Engineer: The target is a bacterial DUF3795 domain-containing protein.

Target sequence: MRIGSIDIEMFAPCGMNCTVCYKHCHTRKIQKPCSGCMQENKSKPVHCRKCRIKDCVQLKEITYCYQCGDFPCRLIRNLEKSYNSRYEESLVENSEIVREEGICNFLKIHSARYTCMECGGIVSLHDKVCTECGKRTR

Starting minibinder: SPESAEVRRLLARVRELAADPFDKIDLSMLEDIFDLLKKNGDDTPENLRDLAAEAREVIAELEKQRREAAQ

In silico complex, binder last:
Amino acid sequence: MRIGSIDIEMFAPCGMNCTVCYKHCHTRKIQKPCSGCMQENKSKPVHCRKCRIKDCVQLKEITYCYQCGDFPCRLIRNLEKSYNSRYEESLVENSEIVREEGICNFLKIHSARYTCMECGGIVSLHDKVCTECGKRTR
Amino acid sequence: SPESAEVRRLLARVRELAADPFDKIDLSMLEDIFDLLKKNGDDTPENLRDLAAEAREVIAELEKQRREAAQ
């Protein structure tokens, strides 16, 4: 898969960039790729349909966790630990960048970090593998 | 608990079926949910049955992929 035009709906409530999520960008391995966390559950993988973070923002009638007075709450801090240790990513930092610079600018800069230097394909955040050429890049 | 033992059995099955790095991401996410439930004292029978159901759906998808790859 290659990066197209920026879609602000690819920024998840938790701070994830859905453009580089393994369930979205590995289109050669997945028959029905996820359309993003902001979309209906039908396109989502099984474990994402029950995500308590997306349900929490809906209950609070906000769009993103950084809009909550408790941010970063326990749910966010637990997810942050996993992303720090497994993927060397900070969802909290992503949300802080969005707050300061806006969603469009964040998605542009963050997705550029996940562009394969060899072929220009999207590199999946979760496995660091280019979805076009298969090269492991980090 | 019998629900916790069932979750452990299902995660072991996911580990057995997960062949490449892509498949192992699902396993790591299910493991994280299980660990968080235990850490927070939220490992109620209802929550563990929900996690087991999610694990079974992952297993079904992995088994389907293995059958299709063998054809």

Analyst: Every structure and binding effect here is computed rather than measured.

Engineer: Claim: the E54F mutant and the starting binder, our first reference, bind the target about equally. True or false?

Analyst: False; the mutant is predicted to bind worse. Glu54, in the binder's third helix, rests against target Val46. With phenylalanine there, no reliable bound arrangement emerges, so the contacts cannot tell us why.

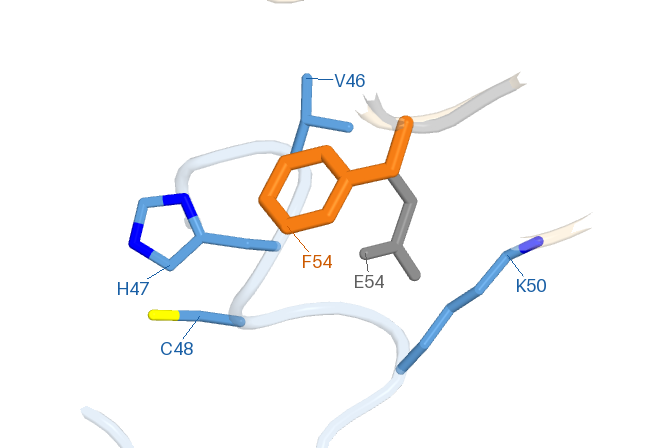
E54F overlaid on the reference pose, with the old side chain gray, the new one orange, and target Val46, His47, Cys48 and Lys50 blue. Only one of the repeated predictions is pictured each time, with dashes for its possible hydrogen bonds; some don't hold up in repeat predictions, and the text doesn't count them.

Engineer: Is N40W favourable or unfavourable for binding?

Analyst: Unfavourable, by prediction. Asn40, in the binder's second helix, only grazes target Arg74 and Asn78. Tryptophan may be too bulky there, but the mutant's placement is too uncertain to confirm that.

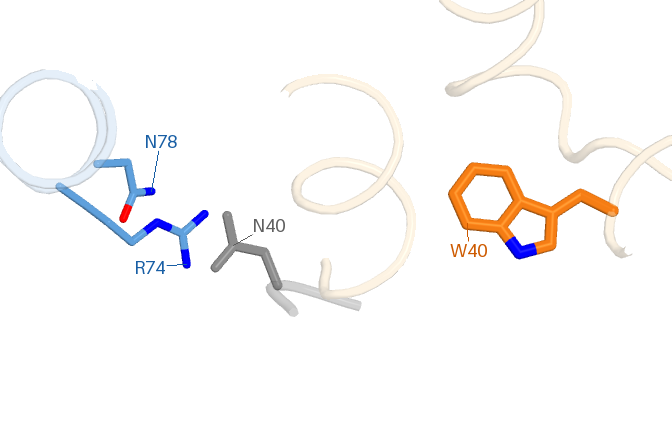
N40W overlaid on the reference pose, beside target Arg74 and Asn78.

Engineer: If we make D50E, do we lose affinity?

Analyst: No, predicted affinity is kept. Asp50, in the binder's third helix, forms a salt bridge with target Lys50, whereas the longer glutamate makes only glancing contact. That suggests the bridge contributes little. The reference keeps aspartate.

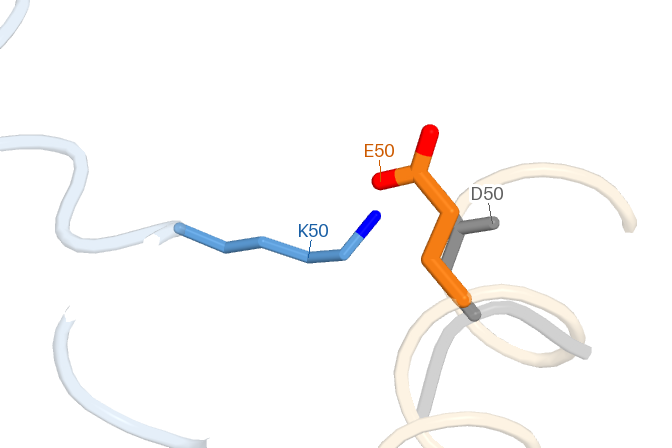
D50E beside target Lys50.

Engineer: After M29S, does the binder hold the target more or less avidly?

Analyst: Less avidly, the predictions say. Met29, in the binder's second helix, lies against the rings of target Tyr22 and His126. A short, polar serine probably cannot replace that nonpolar contact, though the mutant has no dependable pose to inspect.

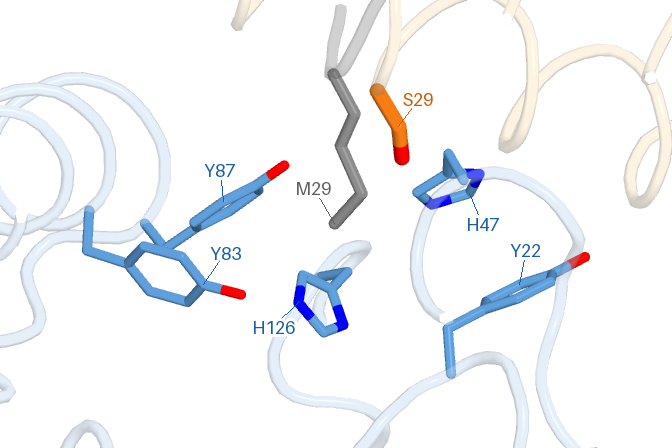
M29S among target Tyr22, His47, Tyr83, Tyr87 and His126.

Engineer: True or false: the L36I mutant binds about as well as the reference?

Analyst: False; its modelled binding is weaker. Leu36, in the binder's second helix, leans on target Asn78. Isoleucine branches closer to the backbone and may fit less well, but this is tentative because the mutant cannot be placed with confidence.

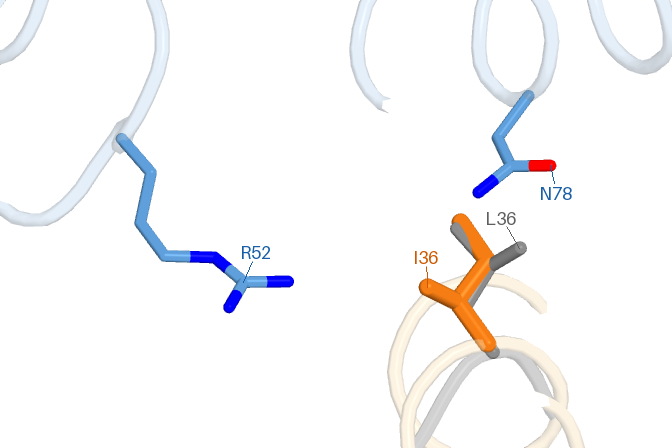
L36I overlaid on the reference pose, near target Arg52 and Asn78.

Engineer: State whether E57I is favourable or unfavourable.

Analyst: Neither; it is predicted to be neutral. Glu57, in the binder's third helix, touches target Val46, while isoleucine finds no lasting partner. Binder Glu54 gains a hydrogen bond to that valine's backbone, which may compensate. The reference stays as it is.

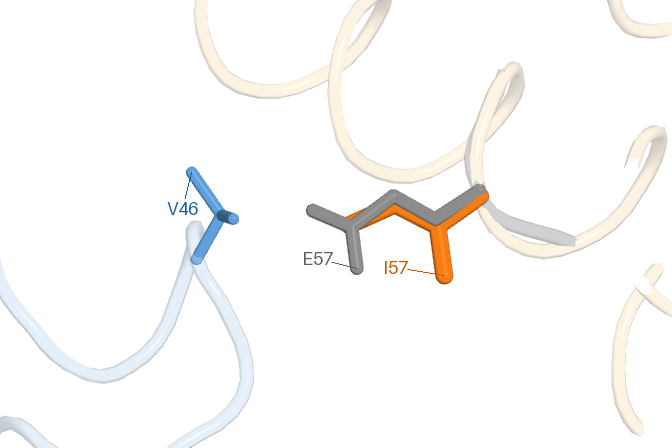
E57I near target Val46, with the reference overlaid on the new pose.

Engineer: Does I25A cost us affinity?

Analyst: No, predicted affinity rises greatly, and this mutant becomes the reference. At position 25 in the binder's second helix, alanine meets target Tyr22, His126 and Asp127, just as isoleucine does. Elsewhere, binder Pro21 gains contact with target Val129, binder Glu31 a salt bridge to target Arg86, and binder Lys39 a backbone hydrogen bond to target Arg74. The smaller side chain plausibly lets the whole helix settle better.

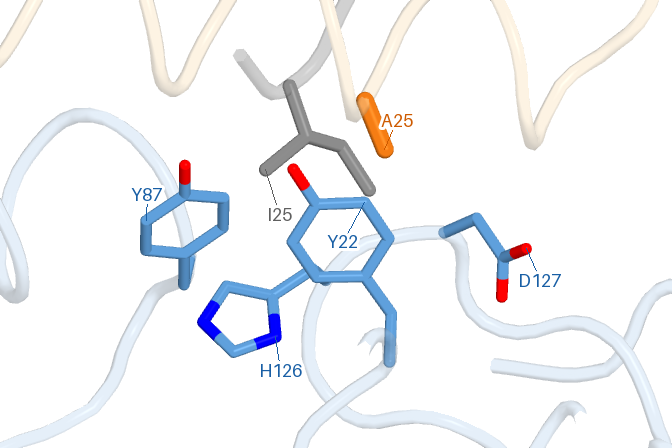
I25A among target Tyr22, Tyr87, His126 and Asp127.

Engineer: With S28I added, is binding more or less avid?

Analyst: Less avid, as modelled. Ser28, in the binder's second helix, hydrogen-bonds to target Arg86 through both backbone and side chain. Isoleucine trades those bonds for packing against target Tyr87 and Asp127, and binder Ala25 loses target His126. New contacts, including a hydrogen bond from binder Asp32 to target Tyr87, apparently do not repay the loss.

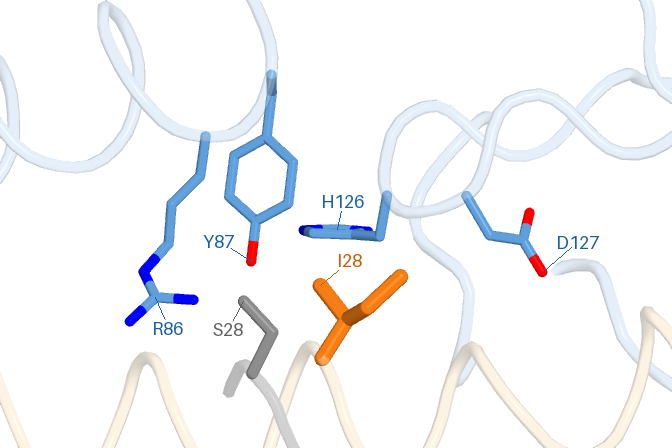
S28I among target Arg86, Tyr87, His126 and Asp127.

Engineer: Claim: the K39E mutant and the reference bind about equally. True or false?

Analyst: False; the mutant is predicted to bind better and becomes the reference. This position in the binder's second helix keeps its backbone hydrogen bond to target Arg74 but stops touching target Asn78. Binder Met29 gains contact with target His47, and binder Asn47 hydrogen-bonds to target Lys50. Meanwhile, binder Asp23 loses its salt bridge to target Lys29, and binder Ala25 leaves target Asp127. Charge may explain the net gain: in the starting design, the binder's lysine sits near target Lys81, a repulsion glutamate would remove.

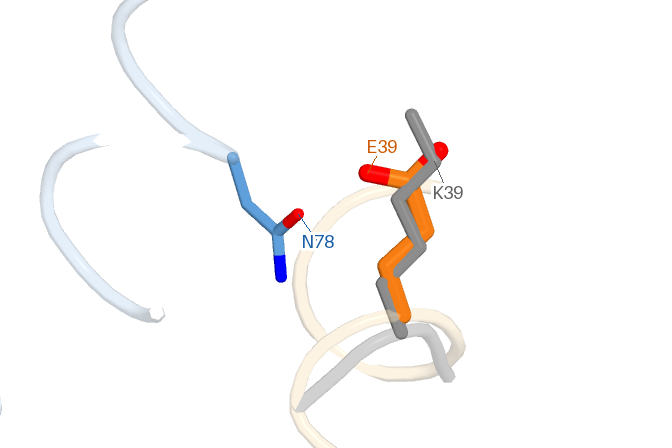
K39E beside target Asn78.

Engineer: Would N40D be favourable or unfavourable?

Analyst: Unfavourable for computed binding. Like binder Asn40, aspartate lies against target Leu75 and hydrogen-bonds to target Asn78. The change adds a negative charge with much the same shape, and the contacts do not explain the decline.

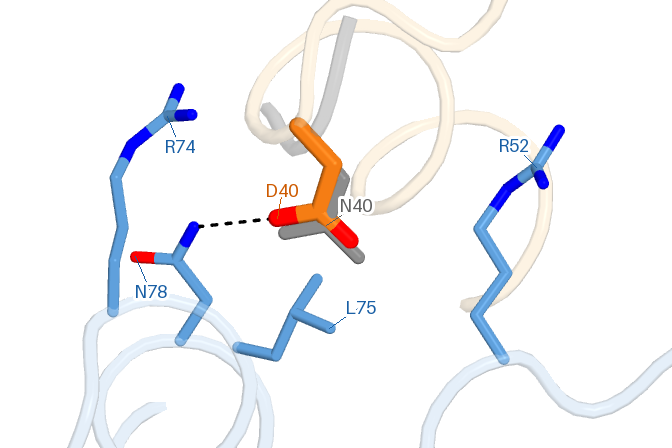
N40D among target Arg52, Arg74, Leu75 and Asn78.

Engineer: If we make D20E, do we lose affinity?

Analyst: Yes, predicted affinity falls sharply. Asp20, in a binder loop, forms a salt bridge with target Lys29, but glutamate holds no steady contact. Binder Phe22 also loses target Tyr22 and Ile30, and binder Ala25 loses target His126. Since the charge is the same, the extra length seems to unsettle this whole patch.

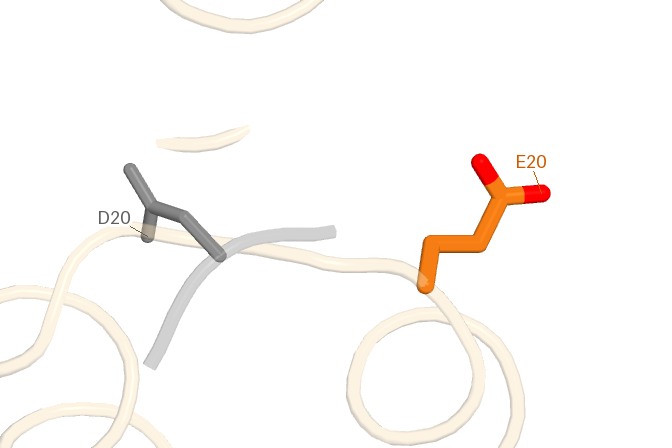
D20E with the reference overlaid on the new pose and no target residue near enough to draw.

Engineer: After P21R, does the binder bind more or less avidly?

Analyst: Less avidly, by prediction. Pro21, at the start of the binder's second helix, nestles against target Asp127 and Val129. Arginine instead brings positive charge near target Lys29, which loses its salt bridge with binder Asp20. Binder Phe22 gives up target Tyr22 and His26 for Val129. Repulsion probably drives a rearrangement that the new contacts fail to offset.

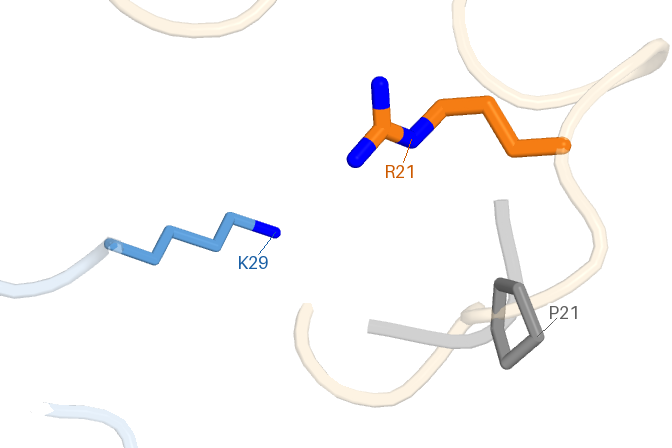
P21R near target Lys29, with the reference overlaid on the new pose.

Engineer: True or false: F22H leaves binding about where it is?

Analyst: False; modelled binding is far worse. Phe22, early in the binder's second helix, sits against target Tyr22, His26, Lys29 and Ile30. Histidine still touches target His26 and Lys29, and makes hydrogen bonds with target Tyr22, His26 and the Cys130 backbone, but loses the packing against Tyr22 and Ile30. The salt bridges from binder Asp20 and Asp26 disappear too. The patch appears to need a nonpolar ring more than added hydrogen bonds.

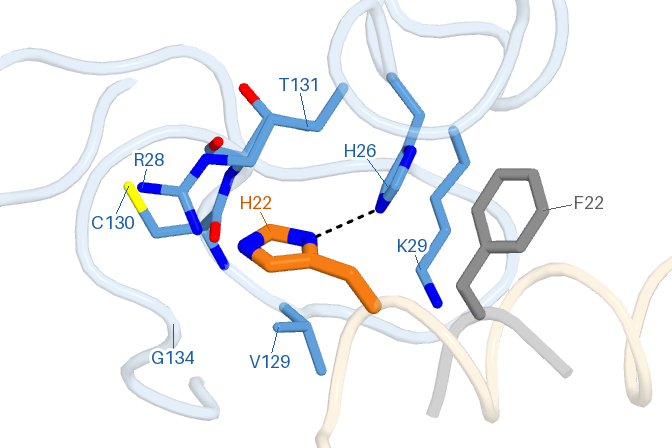
F22H with target residues including His26, Lys29, Val129 and Cys130.

Engineer: State whether A25V is favourable or unfavourable.

Analyst: Strongly unfavourable in the predictions. Valine keeps binder Ala25's contacts with target Tyr22 and His126 and adds Asp127. However, binder Asp20, Pro21 and Phe22 lose target Lys29, Val129 and Ile30, respectively. Both valine and isoleucine fare much worse than alanine here, suggesting that a branched side chain props its neighbours away from the target.

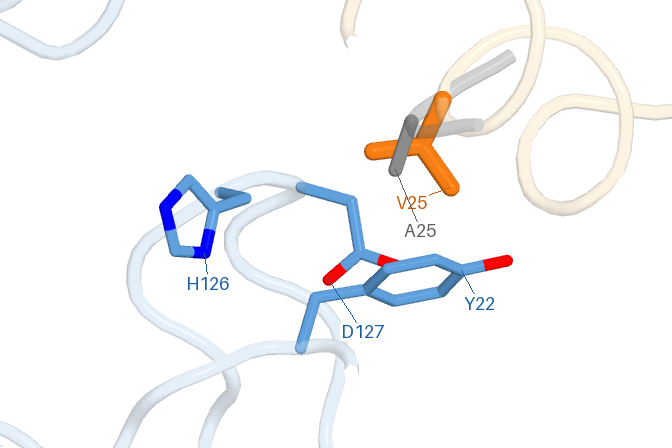
A25V among target Tyr22, His126 and Asp127.

Engineer: Do we give up affinity with D26V?

Analyst: Yes, affinity is expected to fall. Asp26, in the binder's second helix, touches and hydrogen-bonds to target Tyr22 and forms a salt bridge with target Lys23. Valine retains only the packing, while binder Met29 and Glu54 lose target His47. The carboxylate's polar bonds likely help hold the helix in place.

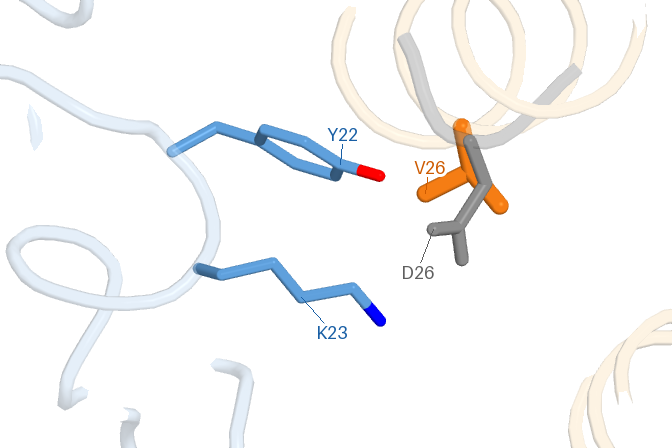
D26V beside target Tyr22 and Lys23.

Engineer: After D32M, is the target bound more or less avidly?

Analyst: More avidly, as computed, so this mutant becomes the reference. Asp32, in the binder's second helix, hydrogen-bonds to target Ser82 and forms a salt bridge with target Arg86. Methionine gives up those bonds but lies against both residues and reaches target Leu79 and Tyr83. Covering that partly nonpolar surface with a long, flexible side chain seems worth more than the polar pairing.

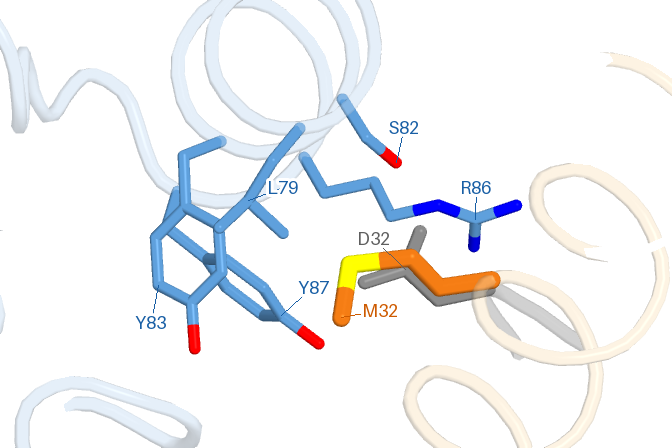
D32M among target Leu79, Ser82, Tyr83, Arg86 and Tyr87.

Engineer: Claim: the D50I mutant and the reference bind about equally. True or false?

Analyst: True, according to the predictions, so the reference is unchanged. Isoleucine replaces binder Asp50's salt bridge to target Lys50 with packing, and binder Asn47 loses its hydrogen bond to that lysine. As with D50E, the bridge looks dispensable.

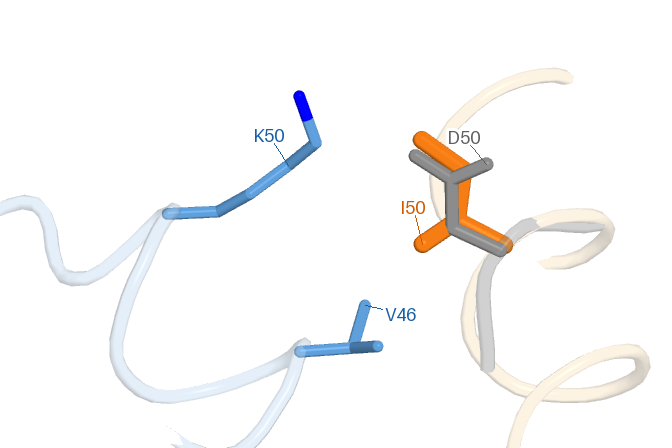
D50I beside target Val46 and Lys50.

Engineer: Which design ranks best overall?

Analyst: The one carrying I25A, K39E and D32M. It is predicted to bind far better than the start, with a confidently modelled interface.

Final sequence: SPESAEVRRLLARVRELAADPFDKADLSMLEMIFDLLKENGDDTPENLRDLAAEAREVIAELEKQRREAAQ

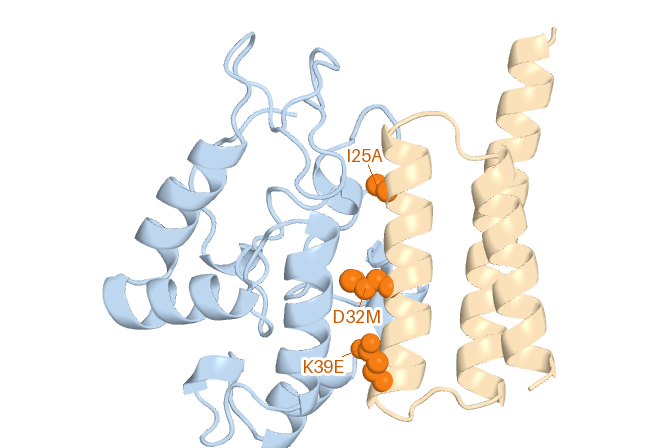
The whole final complex, with the target pale blue, the binder pale orange and the side chains changed by I25A, K39E and D32M as orange spheres.

Engineer: What does this target want from a binder?

Analyst: The predictions favour an interface carried by the binder's second helix and the loop before it. At one end, they favour binder Asp20 and Asp26 paired with target Lys29 and Lys23, proline at 21, and phenylalanine at 22 against the patch around target Tyr22 and Ile30. Binder position 25 does best with a small alanine.

Further along, they favour binder Ser28 for hydrogen bonds to target Arg86, binder Met29 against target Tyr22, His47 and His126, and binder Met32 reaching target Leu79 and Tyr83. Leucine at 36, glutamate at 39 and a neutral asparagine at 40 complete the helix. In the binder's third helix, positions 50 and 57 tolerate the changes tried, while 54 prefers glutamate to phenylalanine.

The largest predicted penalties come from a longer acid at binder position 20, a polar ring at 22 and branched bulk at 25. Positive charge near target Lys29 is also best avoided, as is trading the polar bonds at binder positions 26 and 28 for branched nonpolar side chains.